Biochemist: A proline in one of the target's loops lies against a cluster of the binder's aromatic rings. The target is an NB-ARC domain-containing protein from Solanoideae, possibly a single domain of it, and the binder is a 63-residue minibinder.

Target: MEHLKLLNDALYMNKSLHLPPEFFRLVRTVKKLTFATTKFPWSEADRLGQLESLEVLKLKENAFMGDTWRPEVGGFSQLQILWIERAELETWEASNLCFPILRHLVLVSCDKLNAVPLELADIPNLHEMQLDNTSKAVKYAKDILNEKNRNFNLSSCM

Starting binder: MKKFTYKGKTYEAESFSEARKKLGRPLVIRRKKNGEYAAIPPSEDLLKFLEKYPNFVIEIEDD

Here is the predicted structure of the unmutated complex.
């Protein structure tokens, strides 16, 4: 199983949203994960960083909830693509060591996101960023472009 | 409208979450290479997970 998509169309938030051990056994070898409307707290996203096979993570419409995400250093060891869409995220604090081999970052309609972490410029393999309808963070993506060499593409669309 | 097969029969539903409610049981949605959908019973680990999150839908994809 290479790609698993987890969807929640519940009308309410669970009081104690926690990914159970059964989930991690299920996805231990999965390369691509997509969460949509699952509404887990961002602290649960850090637990995904221990998935050593994970190459693509897509977090769509309120997949993870909360205004701040501070991923731990040393996780996401194989992650190449991070896609965040329609998150309520305001503050994203990360070093280059949080996503060591990230190649593509996609931010779609993250209109509350104030910045992209400037340390992402130090990720050697980061070659592409796409910011669609993510206007507050565009300045920081441009600063990252200016710090990177000529093998970096930035696209932004309002 | 989503079209899918379950135990040899074809069904339609507005979403796979609605399909789970109509069939009254946890389902895994398998997307075939030809784009068609089949609903299958979950494995034991998936069943335990889906019982904790009854509104969740798991979709897997043939490569």
């Amino acid at each position: 199983m290479e790609h698993l998509k987890l969807l929640n169309d519940a009308l309410y938030m669970n009081k104690s949203l926690h990914l159970p051990p059964e989930f991690f056994r299920l996805v231990r070898t999965v390369k691509k994960l997509t969460f949509a409307t699952t509404k887990f707290p961002w602290s649960e996203a850090d637990r995904l960083g221990q998935l050593e096979s994970l190459e693509v993570l897509k977090l769509k419409e309120n997949a993870f909830m909360g205004d701040t995400w501070r991923p731990e250093v040393g996780g996401f060891s194989q992650l190449q693509i991070l896609w965040i869409e329609r998150a309520e995220l305001e503050t994203w604090e990360a070093s280059n060591l949080c996503f060591p081999i990230l190649r593509h970052l996609v931010l779609v309609s993250c209109d509350k996101l104030n910045a992209v972490p400037l340390e992402l410029a130090d990720i050697p393999n980061l070659h592409e960023m796409q910011l669609d309808n993510t206007s507050k963070a565009v300045k920081y993506a441009k600063d990252i472009l200016n710090e990177k060499n000529r093998n970096f593409n930035l696209s932004s669309c309002m | 409208m989503k079209k899918f097969t379950y135990k040899g029969k074809t069904y339609e539903a507005e979403s796979f979450s609605e399909a789970r409610k109509k069939l009254g049981r946890p389902l895994v949605i398998r997307r075939k290479k030809n784009g068609e959908y089949a609903a299958i019973p979950p494995s034991e680990d998936l069943l335990k997970f889906l019982e904790k999150y009854p509104n969740f839908v798991i979709e897997i994809e043939d490569d």

Structural biologist: That is target Pro20. The binder's second helix and following loop cover it, while its fifth strand pairs with a target strand. Every structure and binding change here is computed, not observed. Each mutant is compared with the reference, the best design so far.

Biochemist: Does p.Asp45Asn/p.Glu61Asp undermine what the binder already does well?

Structural biologist: No, it is predicted to keep pace. Helix residue 45 loses its salt bridge to target Arg25, and the shortened strand residue 61 loses its hydrogen bond to target His3. Neither bond seems essential, and the reference stays.

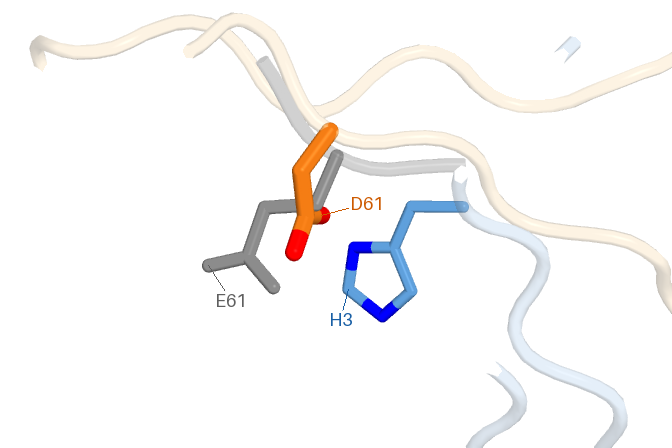
p.Glu61Asp beside target His3, with the old binder overlaid on the new pose, the old side chain gray, the new orange and target residues blue. The close-ups each come from a single predicted structure, whose polar contacts are dashed; the text goes by what most predictions agree on, which may be fewer bonds.

Biochemist: Characterise the binding outcome of p.Ser15Arg.

Structural biologist: Improved binding is predicted. In a binder loop, serine hardly reaches target Asp9, whereas arginine lies against it. Greater length and opposite charge plausibly help. This becomes the reference.

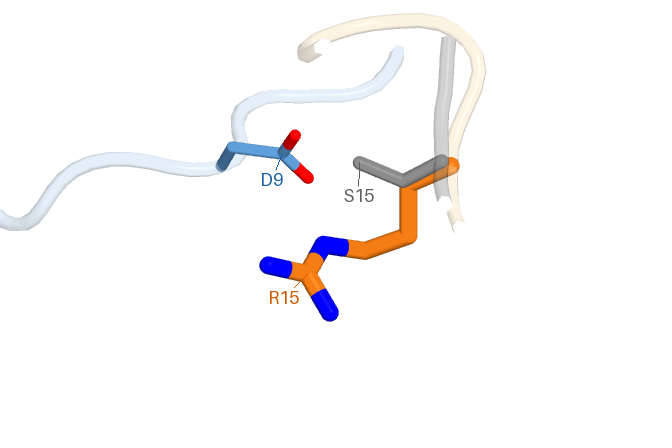
p.Ser15Arg with target Asp9.

Biochemist: How would p.Phe49His/p.Asp63Asn change engagement with the target?

Structural biologist: Predicted engagement weakens sharply, and no reliable bound arrangement emerges. Binder Phe49, in the second helix, had nestled against target Leu6, Pro20 and Phe23, a greasy patch ill suited to polar histidine. That seems likelier to matter than neutralising terminal Asp63 near target Glu2, though the two are not separated.

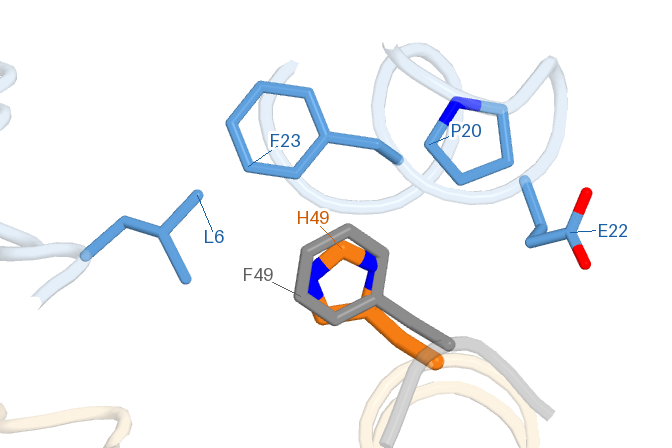
p.Phe49His with target Leu6, Pro20, Glu22 and Phe23.

Biochemist: Is p.Arg15Ser/p.Tyr53Lys worth it?

Structural biologist: Probably not; binding is predicted to fall. Serine gives back the gain at target Asp9. Binder loop residue Tyr53 had covered target Pro20 and Phe40 and hydrogen-bonded to the His18 backbone, while lysine only grazes target Ser16 and Leu17. Both losses may contribute.

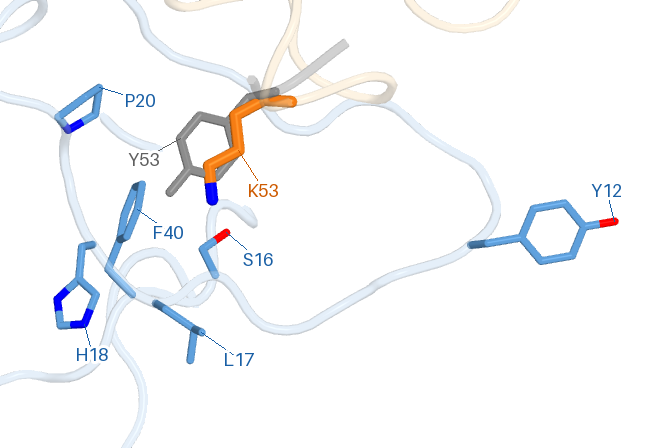
p.Tyr53Lys with target Ser16, Leu17, His18, Pro20 and Phe40.

Biochemist: Does p.Ile60Trp/p.Asp63Tyr undermine the reference?

Structural biologist: Yes, predicted binding drops. On the binder's pairing strand, tryptophan meets target Met1 and Leu4 just as isoleucine does, and Tyr63 replaces a like-charge encounter with packing against target Glu2. These contacts do not explain the loss.

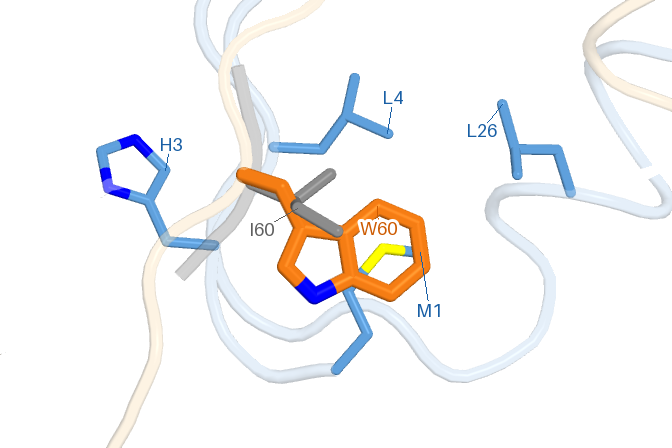
p.Ile60Trp with target Met1 and Leu4.

Biochemist: What is the binding outcome of p.Phe56Tyr/p.Glu59Gln?

Structural biologist: A large predicted improvement, making this the reference. Binder loop residue 56 keeps its ring against target Leu6, Asn8, Thr38 and Phe40 and adds Pro20. Strand residue 59 keeps its backbone bond to target Lys5 and now rests against that residue. Neighbouring contacts shift too, and neither mutation can claim the gain alone.

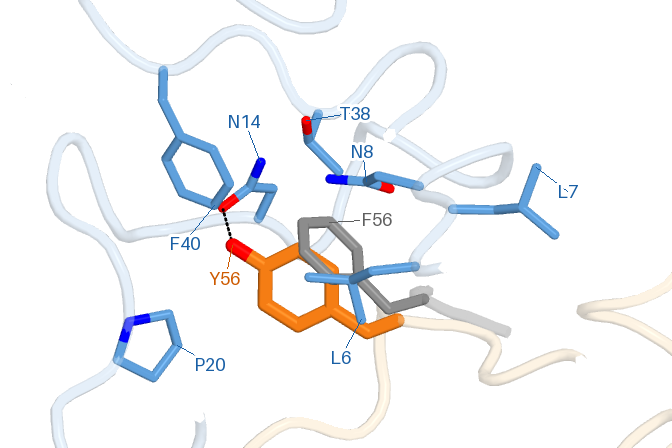
p.Phe56Tyr with target Leu6, Asn8, Pro20, Thr38 and Phe40.

Biochemist: What would p.Ile40Glu/p.Leu46Gln do to engagement?

Structural biologist: It strengthens in the model, so both mutations carry forward. Binder residue 40, in the fourth strand, has no lasting target contact either way, and helix residue 46 still leans on target Leu26. Binder Asp45 regains a salt bridge to target Arg25 that the previous reference had lost, but the cause of the gain is unclear.

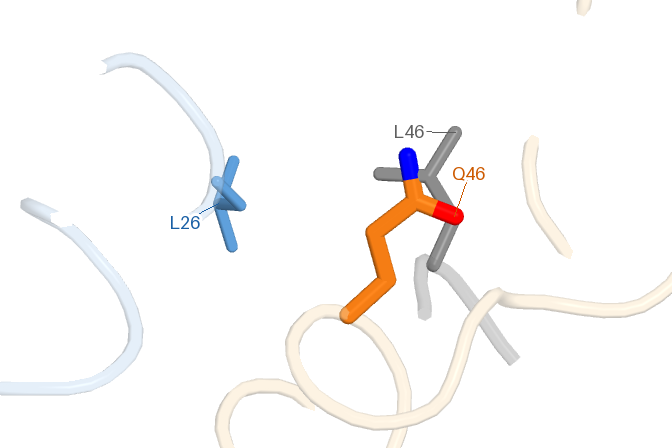
p.Leu46Gln with target Leu26.

Biochemist: Would p.Tyr53Thr/p.Tyr56Gln be worth making?

Structural biologist: Probably not; weaker binding is expected. Binder Thr53 retains only target Pro20, and Gln56 only target Leu6. Both rings leave target Phe40, and backbone hydrogen bonds disappear, including one the current reference makes from Tyr56 to target Thr38. Smaller polar side chains apparently cover this surface poorly.

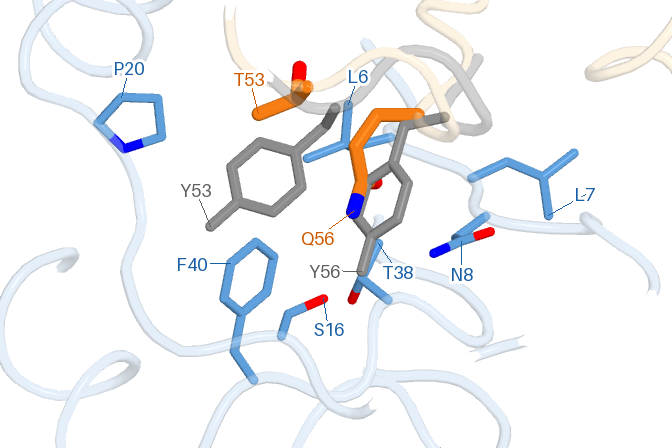
p.Tyr53Thr/p.Tyr56Gln with target Leu6, Asn8, Pro20, Thr38 and Phe40.

Biochemist: Does p.Gln46Glu undercut the reference?

Structural biologist: No, it holds level in the prediction. Glutamate only brushes target Leu26, suggesting that close packing there is dispensable. The reference stays.

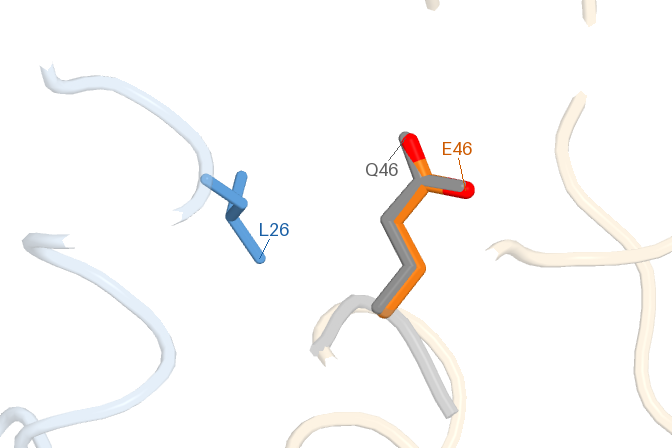
p.Gln46Glu with target Leu26.

Biochemist: Characterise binding with p.Tyr56Gly/p.Ile58Phe.

Structural biologist: Severely impaired, the model predicts. Glycine strips away the binder's ring and its bond to target Thr38. Strand residue 58 extends its reach from target Leu4 to Leu6, Phe23 and Leu26, yet the binder's backbone bonds to target Asp9 vanish. More hydrophobic contact at one spot does not guarantee a better interface.

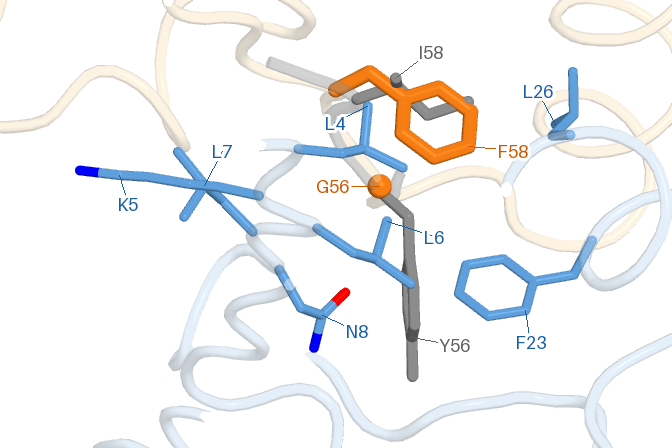
p.Tyr56Gly/p.Ile58Phe with target Leu4, Leu6, Asn8, Phe23 and Leu26.

Biochemist: How would p.Tyr53Pro/p.Tyr56Phe alter engagement?

Structural biologist: It is predicted to weaken. Binder Pro53 makes no persistent contact, abandoning target His18, Pro20 and Phe40. Phe56 preserves the ring's packing but lacks the hydroxyl to bond with target Thr38. Either could be responsible.

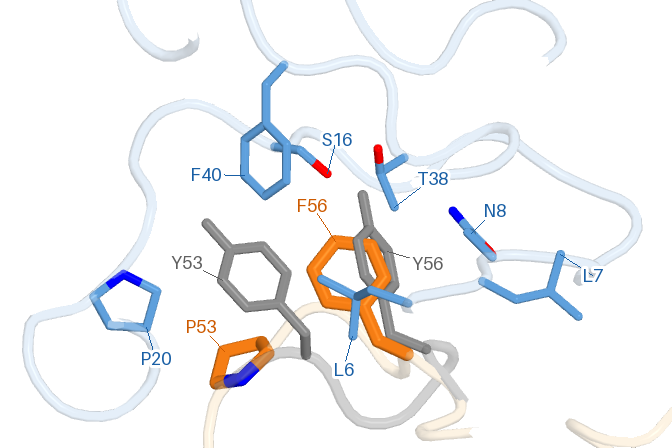
p.Tyr53Pro/p.Tyr56Phe with target Leu6, Pro20, Thr38 and Phe40.

Biochemist: Is p.Lys52Gln/p.Gln59Arg worthwhile?

Structural biologist: Not for binding; little change is expected, so the reference stands. Helix residue 52 trades its salt bridge to target Glu22 for a hydrogen bond. Binder Arg59 brings like charge near target Lys5 but keeps the backbone bond, which may matter more.

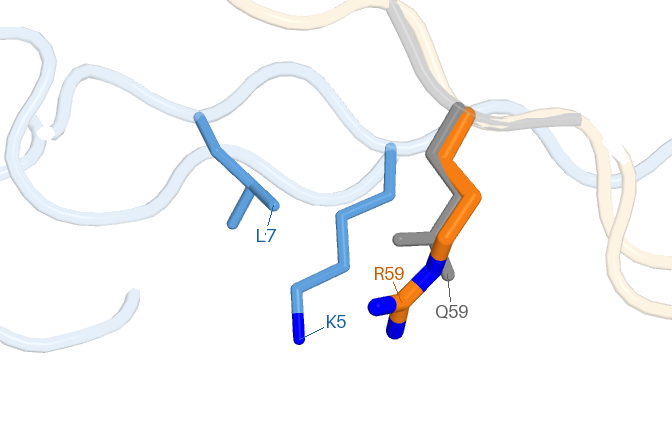
p.Gln59Arg with target Lys5 and Leu7.

Biochemist: Does p.Arg15Lys/p.Ser17His undermine anything?

Structural biologist: No, predicted binding keeps pace, and the reference stays. Lysine, also long and positive, still meets target Asp9. In the binder's first helix, His17 loses serine's side-chain bond to Asp9, but keeps the backbone bond and rests on target Asp9 and Ala10.

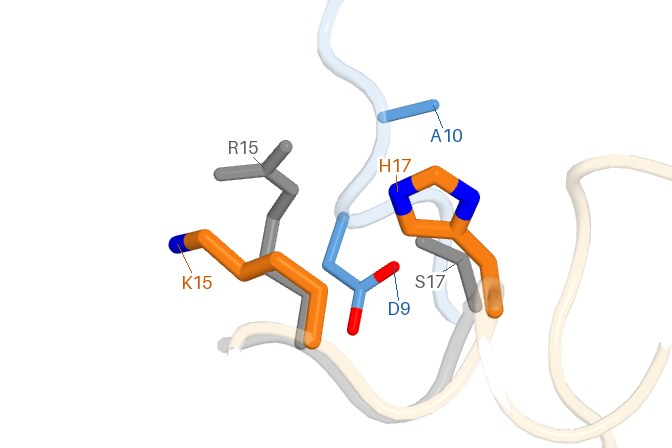
p.Arg15Lys/p.Ser17His with target Asp9 and Ala10.

Biochemist: Describe the outcome of p.Asp63Gln.

Structural biologist: Essentially unchanged predicted binding, so it is not kept. The binder's tail sheds its negative side chain near target Glu2 and scarcely contacts Glu2 or His3. That repulsion apparently costs little.

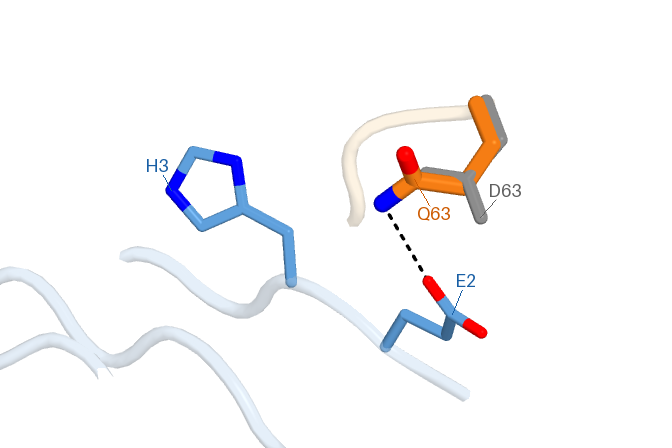
p.Asp63Gln with target Glu2 and His3.

Biochemist: How would engagement respond to p.Arg15Tyr/p.Phe49Lys?

Structural biologist: It falls steeply in the model, with no dependable placement of the binder. Tyrosine removes the positive charge by target Asp9, and lysine replaces the ring on target Leu6, Pro20 and Phe23. The resemblance to the His49 mutant points towards position 49, without isolating it.

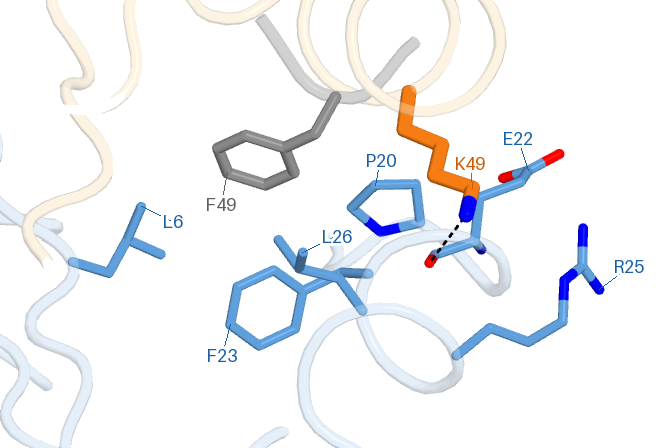
p.Phe49Lys with target Leu6, Pro20, Glu22 and Phe23.

Biochemist: And p.Phe49Tyr/p.Ile60Gln, worth it?

Structural biologist: Probably not; a large loss is predicted. Binder Tyr49 keeps the ring's contacts and adds target Glu22, but Gln60 loses target Leu4, and the salt bridge to target Arg25 goes. Added polarity at either hydrophobic position could be the cause.

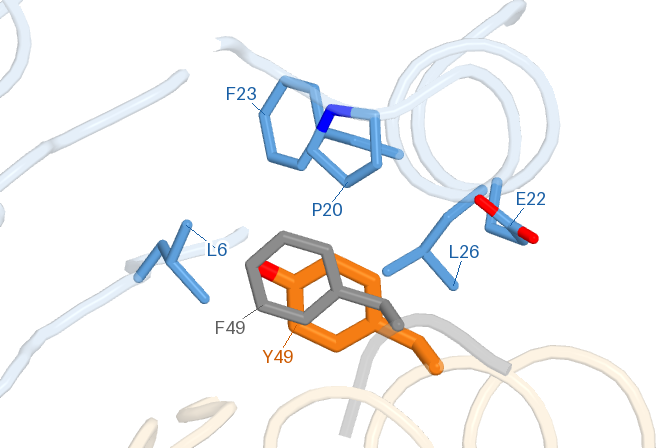
p.Phe49Tyr with target Leu6, Pro20, Glu22 and Phe23.

Biochemist: Does p.Gln46Lys/p.Glu61Gln undermine the reference?

Structural biologist: No, the prediction is about level, and the reference remains. Binder Lys46 stays on target Leu26 and gains a salt bridge to target Glu2, while binder Asp45 loses its own to target Arg25, perhaps an even trade. Binder Gln61 packs less on target His3 but keeps the backbone bond.

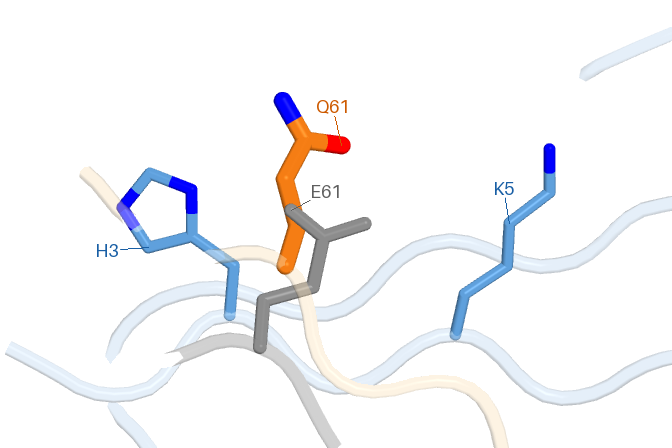
p.Glu61Gln with target His3 and Lys5.

Biochemist: Characterise the binding outcome of p.Gln46His.

Structural biologist: Heavily impaired binding is predicted. Histidine still touches target Leu26, while binder Asp45 packs less against target Glu22 and Arg25. The Lys46 mutant tolerates similar losses, so contacts leave this unexplained. Perhaps a rigid ring fits worse than the flexible side chains tried here.

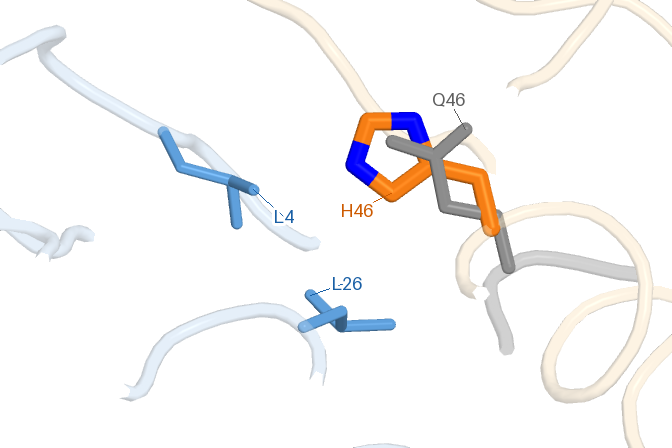
p.Gln46His with target Leu4 and Leu26.

Biochemist: Which design is best overall?

Structural biologist: The one carrying p.Ser15Arg/p.Ile40Glu/p.Leu46Gln/p.Phe56Tyr/p.Glu59Gln. It is predicted to bind far better than the start, with a confidently modelled interface.

Final binder: MKKFTYKGKTYEAERFSEARKKLGRPLVIRRKKNGEYAAEPPSEDQLKFLEKYPNYVIQIEDD

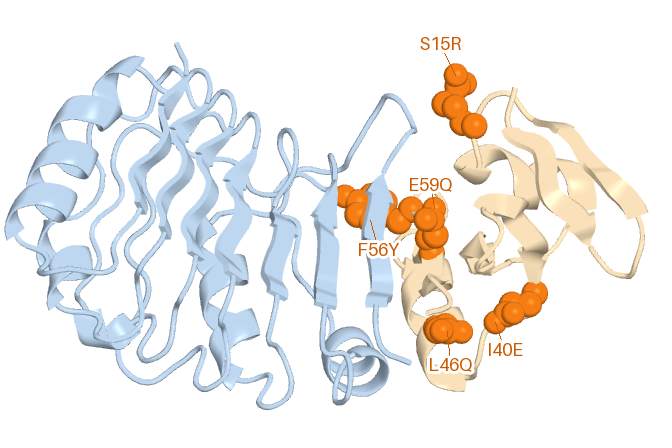
The final complex, with the target pale blue, the binder pale orange and side chains that differ from the start as orange spheres.

Biochemist: What does this target want from a binder?

Structural biologist: The predictions favour an aromatic core: binder Phe49 on target Leu6, Pro20 and Phe23, with Tyr53 and Tyr56 covering target Phe40 and bonding to the target backbone. Alongside, binder residues 57, 59 and 61 pair through their backbones with target Leu7, Lys5 and His3, while Ile58 and Ile60 pack on target Leu4. Binder position 15 suits a long, positive side chain near target Asp9, and position 46 accepts glutamine, glutamate or lysine. Charges at binder positions 45, 52, 59, 61 and 63 look negotiable.

Avoid histidine at 46. Be wary of polar replacements for Phe49, of removing either tyrosine ring, and of replacing either strand isoleucine, though those warnings all rest on paired mutations.